# Fitting a minibinder to a GntR family regulator

How does a small protein grip a surface that is part oil and part salt? The site on our target, a GntR family transcriptional regulator, mixes hydrophobic side chains with charged ones across strands, loops and a stretch of helix. Covering the greasy parts is generally favorable, but any polar group stripped of water along the way needs a new partner.

The target sequence: MAKEFKDPRSPHQKIAADLRRQITRGDLPPGSKLGSTAELMEQYGGVANTTVQKALQALKAEGLLEGLPGKGVYVRQHAQRSIEPAAYMRPAGPDDPYPWVSEAAKREQVGRVQLLAVEVVVPPEEVAEALHLEDGERAVLRKQILFLDEEPTELTRSYYPLSLVEGTAVLDKKRIRGGTPALLDSMGFPPREFVDELSSEIPTEEEVVALELPKDMPVLVAFRVVYSDARRPIEVTLMTKAAHRYRMRYRLPVT

The starting design, an 86-residue minibinder: MSEERARELRRLIREALEEILEIIDEEDVDRAVQIVELDGRFYRLKFKRVGDKLLLDIARINRSFQVFIKDESDVENLEFPEDILR

In silico complex, binder last:
Amino acid sequence: MAKEFKDPRSPHQKIAADLRRQITRGDLPPGSKLGSTAELMEQYGGVANTTVQKALQALKAEGLLEGLPGKGVYVRQHAQRSIEPAAYMRPAGPDDPYPWVSEAAKREQVGRVQLLAVEVVVPPEEVAEALHLEDGERAVLRKQILFLDEEPTELTRSYYPLSLVEGTAVLDKKRIRGGTPALLDSMGFPPREFVDELSSEIPTEEEVVALELPKDMPVLVAFRVVYSDARRPIEVTLMTKAAHRYRMRYRLPVT
Amino acid sequence: MSEERARELRRLIREALEEILEIIDEEDVDRAVQIVELDGRFYRLKFKRVGDKLLLDIARINRSFQVFIKDESDVENLEFPEDILR
């Protein structure tokens, strides 16, 4: 009588989870063909055809599988991608593409960055606290959306204390030539270090719509605080990432 | 109420169009996107240049439709499926 846990998910969710694990672990490598629907039905204890089809549809929506008419269902090539956050903090020259674009090109992908909005706001409490703002103190919010191969991949929200950046290009509704790090440096606030707090979250409606997220797809969030000299916080960026499209890779020396 | 919501959505689309046209021209790209909010609902507005027109894809959670825009009067006369407004 040692039944200590029962998985509350539906049968098709359990099948999707098992297949996803096999794909992620490499037991079902990129380009490999899945068994027929009948074979999958038998493999999972005689489940209904509709149960298998729901599981496969979920994995197709996540970009892990694709159906080839008359051929079957296959694990997609490039089902997983790794992105190194450190590569995107490098300064760019005024005529250089965004690092997102140049890094994507190294992987033979087409990256695109688009500015969505520049607003003066009272920021969320956690942002205000991280920037050491007084109650009601305003910040400049810059919102961007990032694409890989025309698929929306990341939504960024960058906050700057208004008092720090007032009267500068940070408030302009266009690309900042040379990038924000170089601009902040020229103003006497060189970026020196940053701290990322990583989490997974249930997306907001805005995030689902903007990132074209599949049903029930979580997001990865990186909450970044950038510090200048004397560990003065100068920027907070919330990076909301489509969890099904890539992984974050970190290479950290132990010493 | 649907008529008032449609009027406001047309206004938001018109504002997005002005912004998008500047982005397309300044960045030398053929497409751009904007996310707008109306009454707690979020709409994704995707614009793509097709010849002398723009293709606008309007999407919410689980619903989208497309229209061609040649000028701002097409936005002023734009009608929406009920489930886009609801």
């Amino acid at each position: 009588m040692a039944k200590e846990f029962k998985d509350p998910r539906s049968p098709h969710q359990k099948i999707a989870a098992d297949l996803r694990r096999q794909i992620t672990r490499g037991d079902l490598p990129p380009g490999s063909k899945l068994g027929s629907t009948a074979e999958l039905m038998e493999q999972y204890g005689g489940v209904a055809n509709t149960t298998v089809q729901k599981a496969l549809q979920a994995l197709k929506a996540e970009g892990l599988l694709e159906g080839l008419p008359g051929k079957g269902v296959y694990v997609r090539q490039h089902a997983q991608r790794s992105i190194e956050p450190a590569a995107y903090m490098r300064p760019a020259g005024p005529d250089d593409p965004y690092p997102w674009v140049s890094e994507a090109a190294k992987r033979e992908q087409v990256g695109r960055v688009q500015l969505l909005a520049v607003e003066v706001v009272v920021p969320p409490e956690e942002v205000a606290e991280a920037l050491h703002l007084e109650d009601g103190e305003r910040a400049v919010l810059r919102k961007q959306i990032l694409f890989l191969d025309e698929e929306p991949t990341e939504l960024t929200r960058s906050y700057y204390p208004l008092s720090l950046v007032e009267g500068t290009a940070v408030l302009d509704k266009k690309r900042i030539r040379g990038g924000t790090p170089a601009l902040l440096d020229s103003m006497g606030f060189p970026p020196r270090e940053f701290v990322d707090e990583l989490s997974s979250e249930i997306p907001t409606e805005e995030e689902v719509v903007a990132l074209e997220l599949p049903k029930d797809m979580p997001v990865l969030v990186a909450f970044r605080v950038v510090y200048s000299d004397a560990r003065r916080p100068i920027e907070v960026t919330l990076m909301t990432k489509a969890a099904h499209r890539y992984r974050m890779r970190y290479r950290l020396p132990v010493t | 109420m649907s008529e008032e919501r449609a009027r406001e959505l047309r206004r938001l689309i018109r504002e997005a169009l002005e912004e998008i046209l500047e982005i397309i021209d300044e960045e030398d790209v053929d497409r751009a996107v904007q996310i707008v909010e109306l009454d707690g609902r979020f709409y994704r507005l995707k614009f793509k240049r097709v010849g002398d027109k723009l293709l606008l894809d309007i999407a919410r959670i689980n619903r989208s439709f497309q229209v061609f825009i040649k000028d701002e009067s097409d936005v002023e006369n734009l009608e929406f499926p009920e489930d886009i407004l609801r």

All structures and outcomes here are predictions, with no binding measurements behind them. At each step, a script makes one or two replacements in the template, meaning the best design so far.

## The first helix and first strand

Step 1 pairs I23L, in the binder's first helix, with I35L, in its first strand, and comes out about level with the template by the score. Leu23 rests against the target's Gln114, as the isoleucine does. Leu35 keeps the contact with target Ala210 and adds Leu116. Elsewhere, binder Glu19 gains a salt bridge to target Lys173, while binder Phe42 loses touch with target Val209. The isomers seem to trade small advantages, and the template stays.

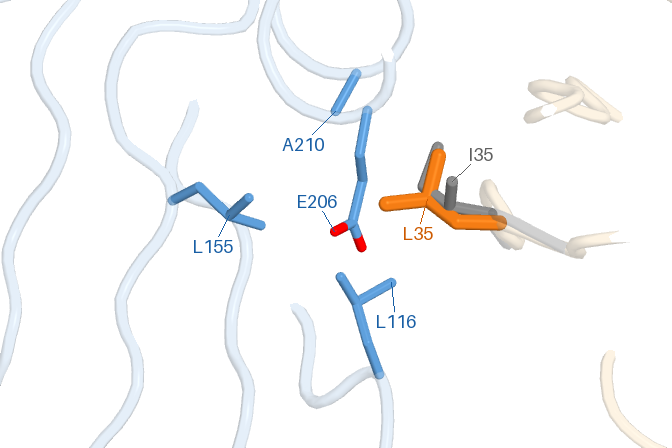
I35L beside target Leu116, Leu155, Glu206 and Ala210, with the old side chain gray, the new one orange and the target's residues blue. These views use one predicted model apiece and draw its polar contacts as dashes; the discussion ignores those that don't recur across predictions.

Step 2, V33T in the first strand, underperforms in silico and is dropped. Val33 makes a backbone hydrogen bond to the target's Gln114 and nestles against its Ile145 and Phe147. Threonine keeps the bond but loses the packing. It has nearly the same shape, with a hydroxyl in place of a methyl, so polarity is the likely problem on this oily patch.

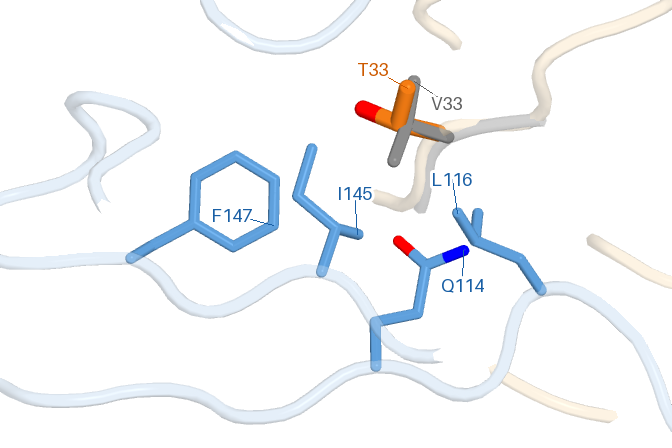
V33T with target Gln114, Leu116, Ile145 and Phe147.

In step 3, the first-helix replacement E27I is far inferior by the score and is discarded. Glu27 only grazes the target's Arg175, and Ile27 only grazes its Glu150, but the whole binder shifts. Binder Ile23 and Val33 leave target Gln114 for Arg112, Val33 also bonds to target Glu150, and binder Gln34 loses its hydrogen bond to target Leu116. The cost probably lies in this rearrangement, though so faint a contact at position 27 doesn't explain why it happens.

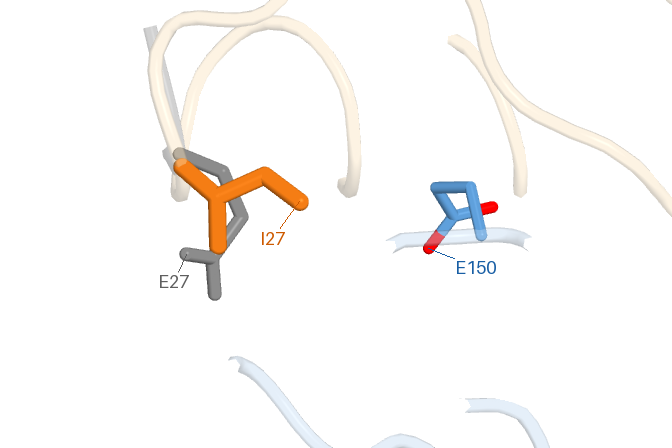
E27I near target Glu150, with the old binder laid onto the new pose.

Step 4 tries Q34W in the first strand, which underperforms the template in silico and is not kept. Glutamine hydrogen-bonds to the backbone of target Leu116, whereas tryptophan leans on target Gln114. The binder again slides toward the target's Arg112 and Glu150, breaking the backbone bonds from binder Val33 to target Gln114 and from binder Phe42 to target Glu205. The slim amide may help hold the chains in register.

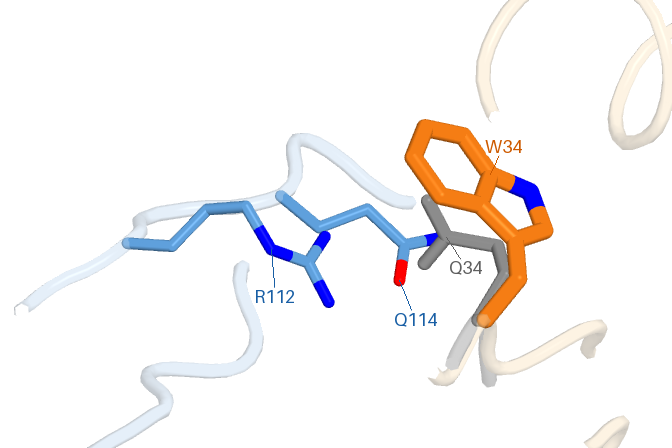
Q34W with target Arg112 and Gln114, the old binder laid onto the new pose.

## Charged side chains around the site

Step 5 combines R44D and K46V in the second strand, and the pair is inferior by the score by a wide margin. In the template, Arg44 and Lys46 both form salt bridges with target Glu212, and Arg44 also hydrogen-bonds to the backbone of target Val209. The variant cannot be placed reliably on the target. Removing both positive charges while bringing an acid near a glutamate plausibly turns attraction into repulsion, but the blame can't be divided. Neither replacement is kept.

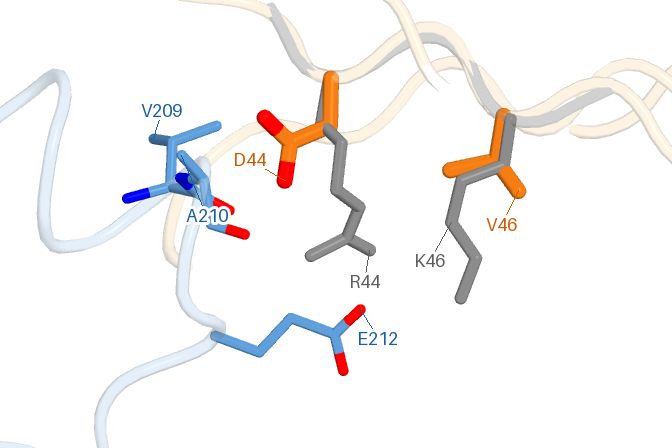
R44D and K46V laid onto the earlier pose, with target Val209, Ala210 and Glu212.

E27Y in the first helix and R60K in the third strand make up step 6, which also underperforms badly in silico. Glu27 and Arg60 merely brush the target's Arg175 and Val209, respectively, yet the variant has no dependable docked arrangement. Those light contacts don't account for the result. Both variants lacking Glu27 fare poorly, although R60K may contribute here, and the template stands.

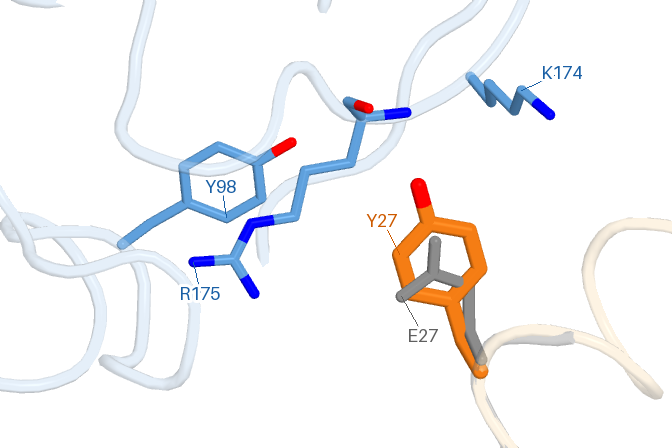
E27Y laid onto the earlier pose, with target Tyr98, Lys174 and Arg175.

## Facing the target's helix and strands

Step 7 makes the loop replacement I61M, which outperforms the template in silico and takes its place. Ile61 lies against Glu205 and Val208 on the target's helix. Methionine keeps both contacts and also reaches Val209, probably because its longer, unbranched chain can follow the helical surface.

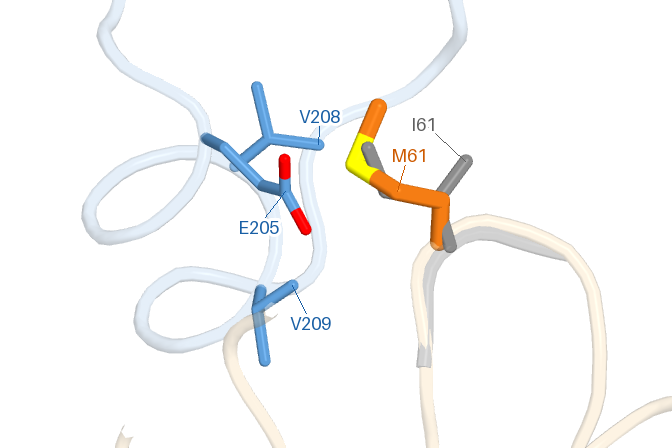
I61M with target Glu205, Val208 and Val209.

Step 8 reverses a first-helix charge with E19K, and the score hardly moves. In the current template, Glu19 forms a salt bridge with target Lys173. Lysine gives that up and just skims target Leu116. The bridge seems to be worth little, as is common where water competes for the charges. Glu19 stays.

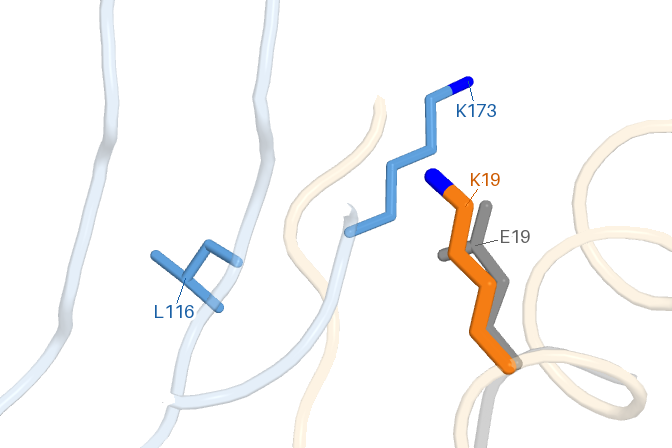
E19K with target Leu116 and Lys173.

F42Y, in the second strand, is step 9, and it roughly ties with the template in silico. Either residue makes a backbone hydrogen bond to the target's Glu205 and lies across its Glu205, Glu206 and Val209. The added hydroxyl finds no new partner, and the replacement is not carried forward.

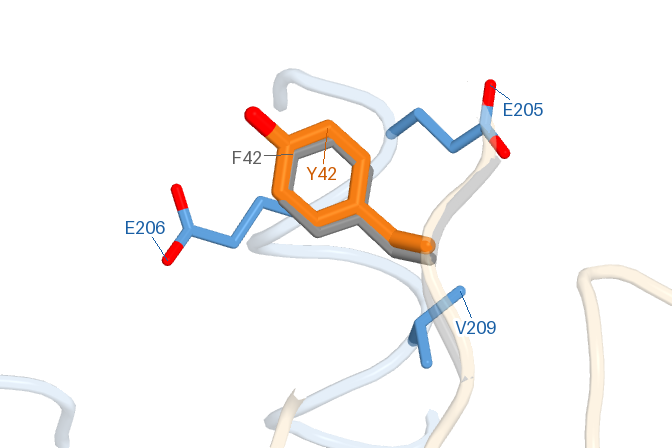
F42Y with target Glu205, Glu206 and Val209.

Step 10 joins V33L in the first strand to G40H in a loop, proves far inferior by the score, and is set aside. In the template, Val33 sits on target Ile145 and Phe147, while Gly40 scarcely meets target Glu205. No trustworthy pose emerges for the variant. Leucine may fit poorly in valine's space, or the loop may need glycine's backbone freedom. This step cannot separate the two.

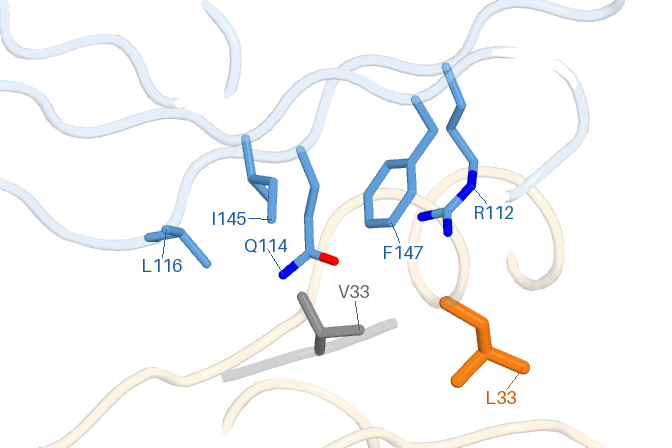
V33L laid onto the earlier pose, with target Arg112, Gln114, Leu116, Ile145 and Phe147.

Step 11 introduces E19F in the first helix and F42W in the second strand. The result is superior by the score and becomes the template. Phe19 exchanges the salt bridge for packing against the target's Leu115, Leu116 and Lys173. Trp42 keeps the same partners as Phe42, and binder Arg44 regains the hydrogen bond to target Val209 seen in the starting design. Either ring could bury more nonpolar surface, so the credit goes to the pair.

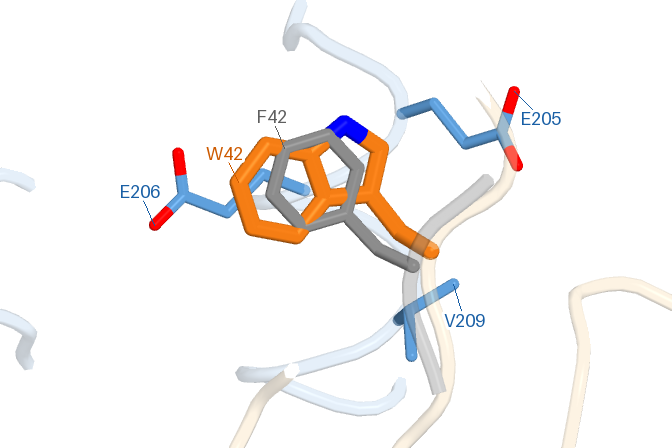
F42W with target Glu205, Glu206 and Val209.

## Along the second strand

With R44N, step 12 outperforms the template in silico and is carried forward. Asparagine gives up arginine's salt bridge and packing with target Glu212, keeps the hydrogen bond to the backbone of target Val209, and now packs against that valine too. Binder Arg31 also gains contact with target Glu150. A short amide may make the same bond with less flexibility to lose. Unlike step 5, this adds no negative charge and leaves binder Lys46 to pair with Glu212.

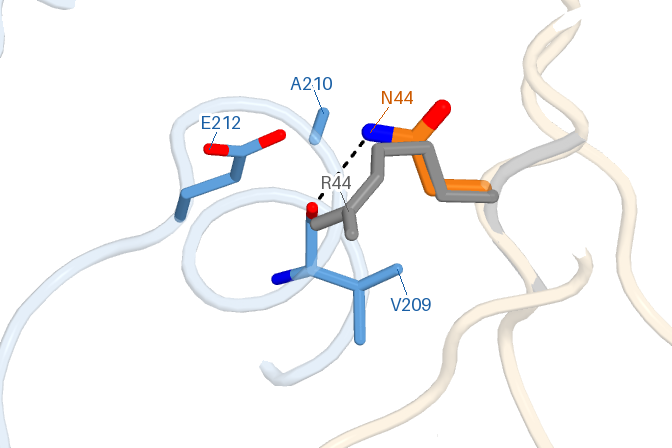
R44N with target Val209, Ala210 and Glu212.

Step 13, R41P, underperforms by a large margin in silico and is rejected. Arg41 has only a glancing contact with target Glu205, yet the proline variant finds no convincing position on the target. Proline lacks a backbone NH and restricts the chain's angles, so it may distort the strand right beside binder Trp42.

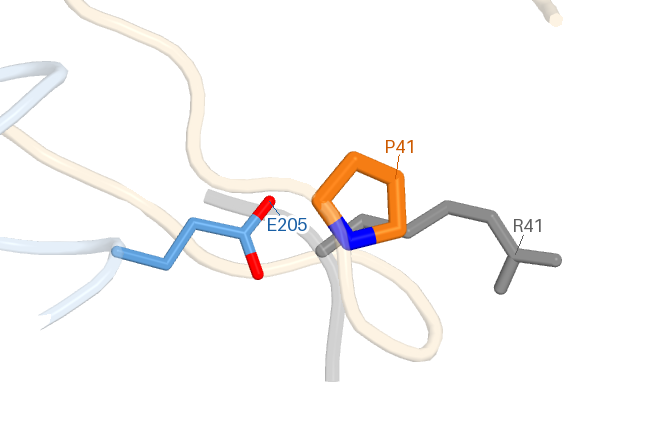
R41P laid onto the earlier pose, with target Glu205.

At the same position, step 14 tries R41Y, which is on a par with the template by the score. Tyrosine, like arginine, hardly reaches target Glu205. This suggests that proline's trouble comes from the backbone rather than the lost charge. Arg41 remains.

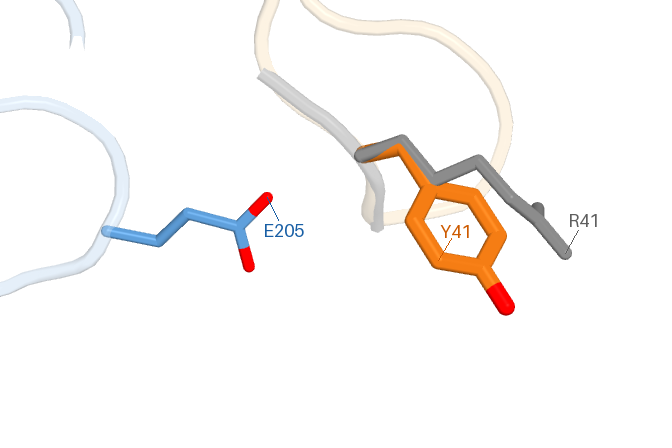
R41Y with target Glu205.

## The first helix and the target's leucines

Step 15 removes a side chain with F19G and performs about the same as the template in silico. Phe19 covers the target's Leu115 and Leu116, while glycine makes no lasting contact, so the lost packing apparently matters little. This hints that Trp42 contributes more to the gain in step 11, though F42W is never tried alone. The template keeps Phe19.

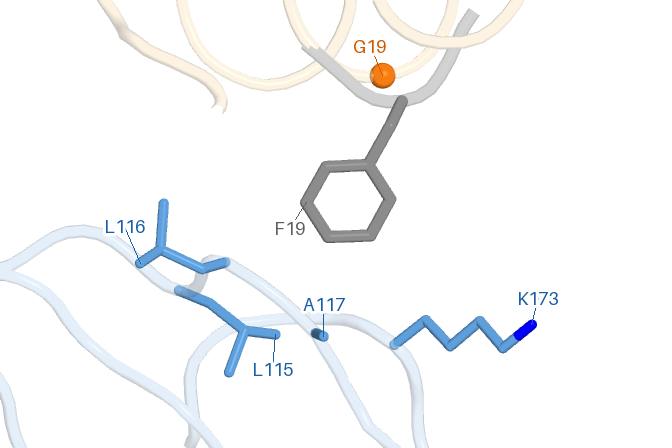
F19G with target Leu115, Leu116, Ala117 and Lys173.

## The whole interface

The best design is the template from step 12. It carries E19F, F42W, R44N and I61M, is far superior to the start by the score, and has a confidently predicted interface.

Its sequence: MSEERARELRRLIREALEFILEIIDEEDVDRAVQIVELDGRWYNLKFKRVGDKLLLDIARMNRSFQVFIKDESDVENLEFPEDILR

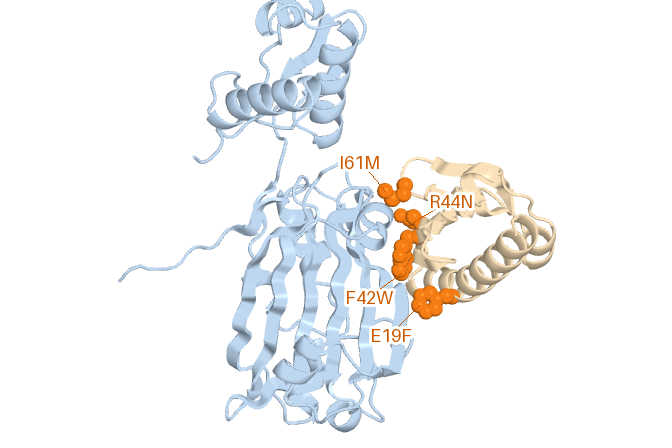
The final complex, with the target pale blue, the binder pale orange and the side chains that differ from the start as orange spheres.

Against the target's strands, the predictions favor a compact hydrophobic residue at binder position 33, where valine covers target Ile145 and Phe147 and makes a backbone bond to Gln114. Next to it they favor glutamine at 34, bonded to the backbone of target Leu116. Aliphatic side chains at binder positions 23 and 35 complete this patch.

Against the target's helix, they favor an aromatic ring at binder position 42, a short neutral amide at 44 and a flexible methionine at 61, with Lys46 retained opposite target Glu212. Binder position 19 is permissive, and 41 accepts arginine or tyrosine.

The predictions argue against polar threonine at 33, bulky tryptophan at 34, proline at 41 and exchanging Glu27 for a hydrophobic residue. The pairs R44D with K46V, E27Y with R60K, and V33L with G40H are also best avoided. Even a residue that hardly meets the target can decide whether the modelled pose holds.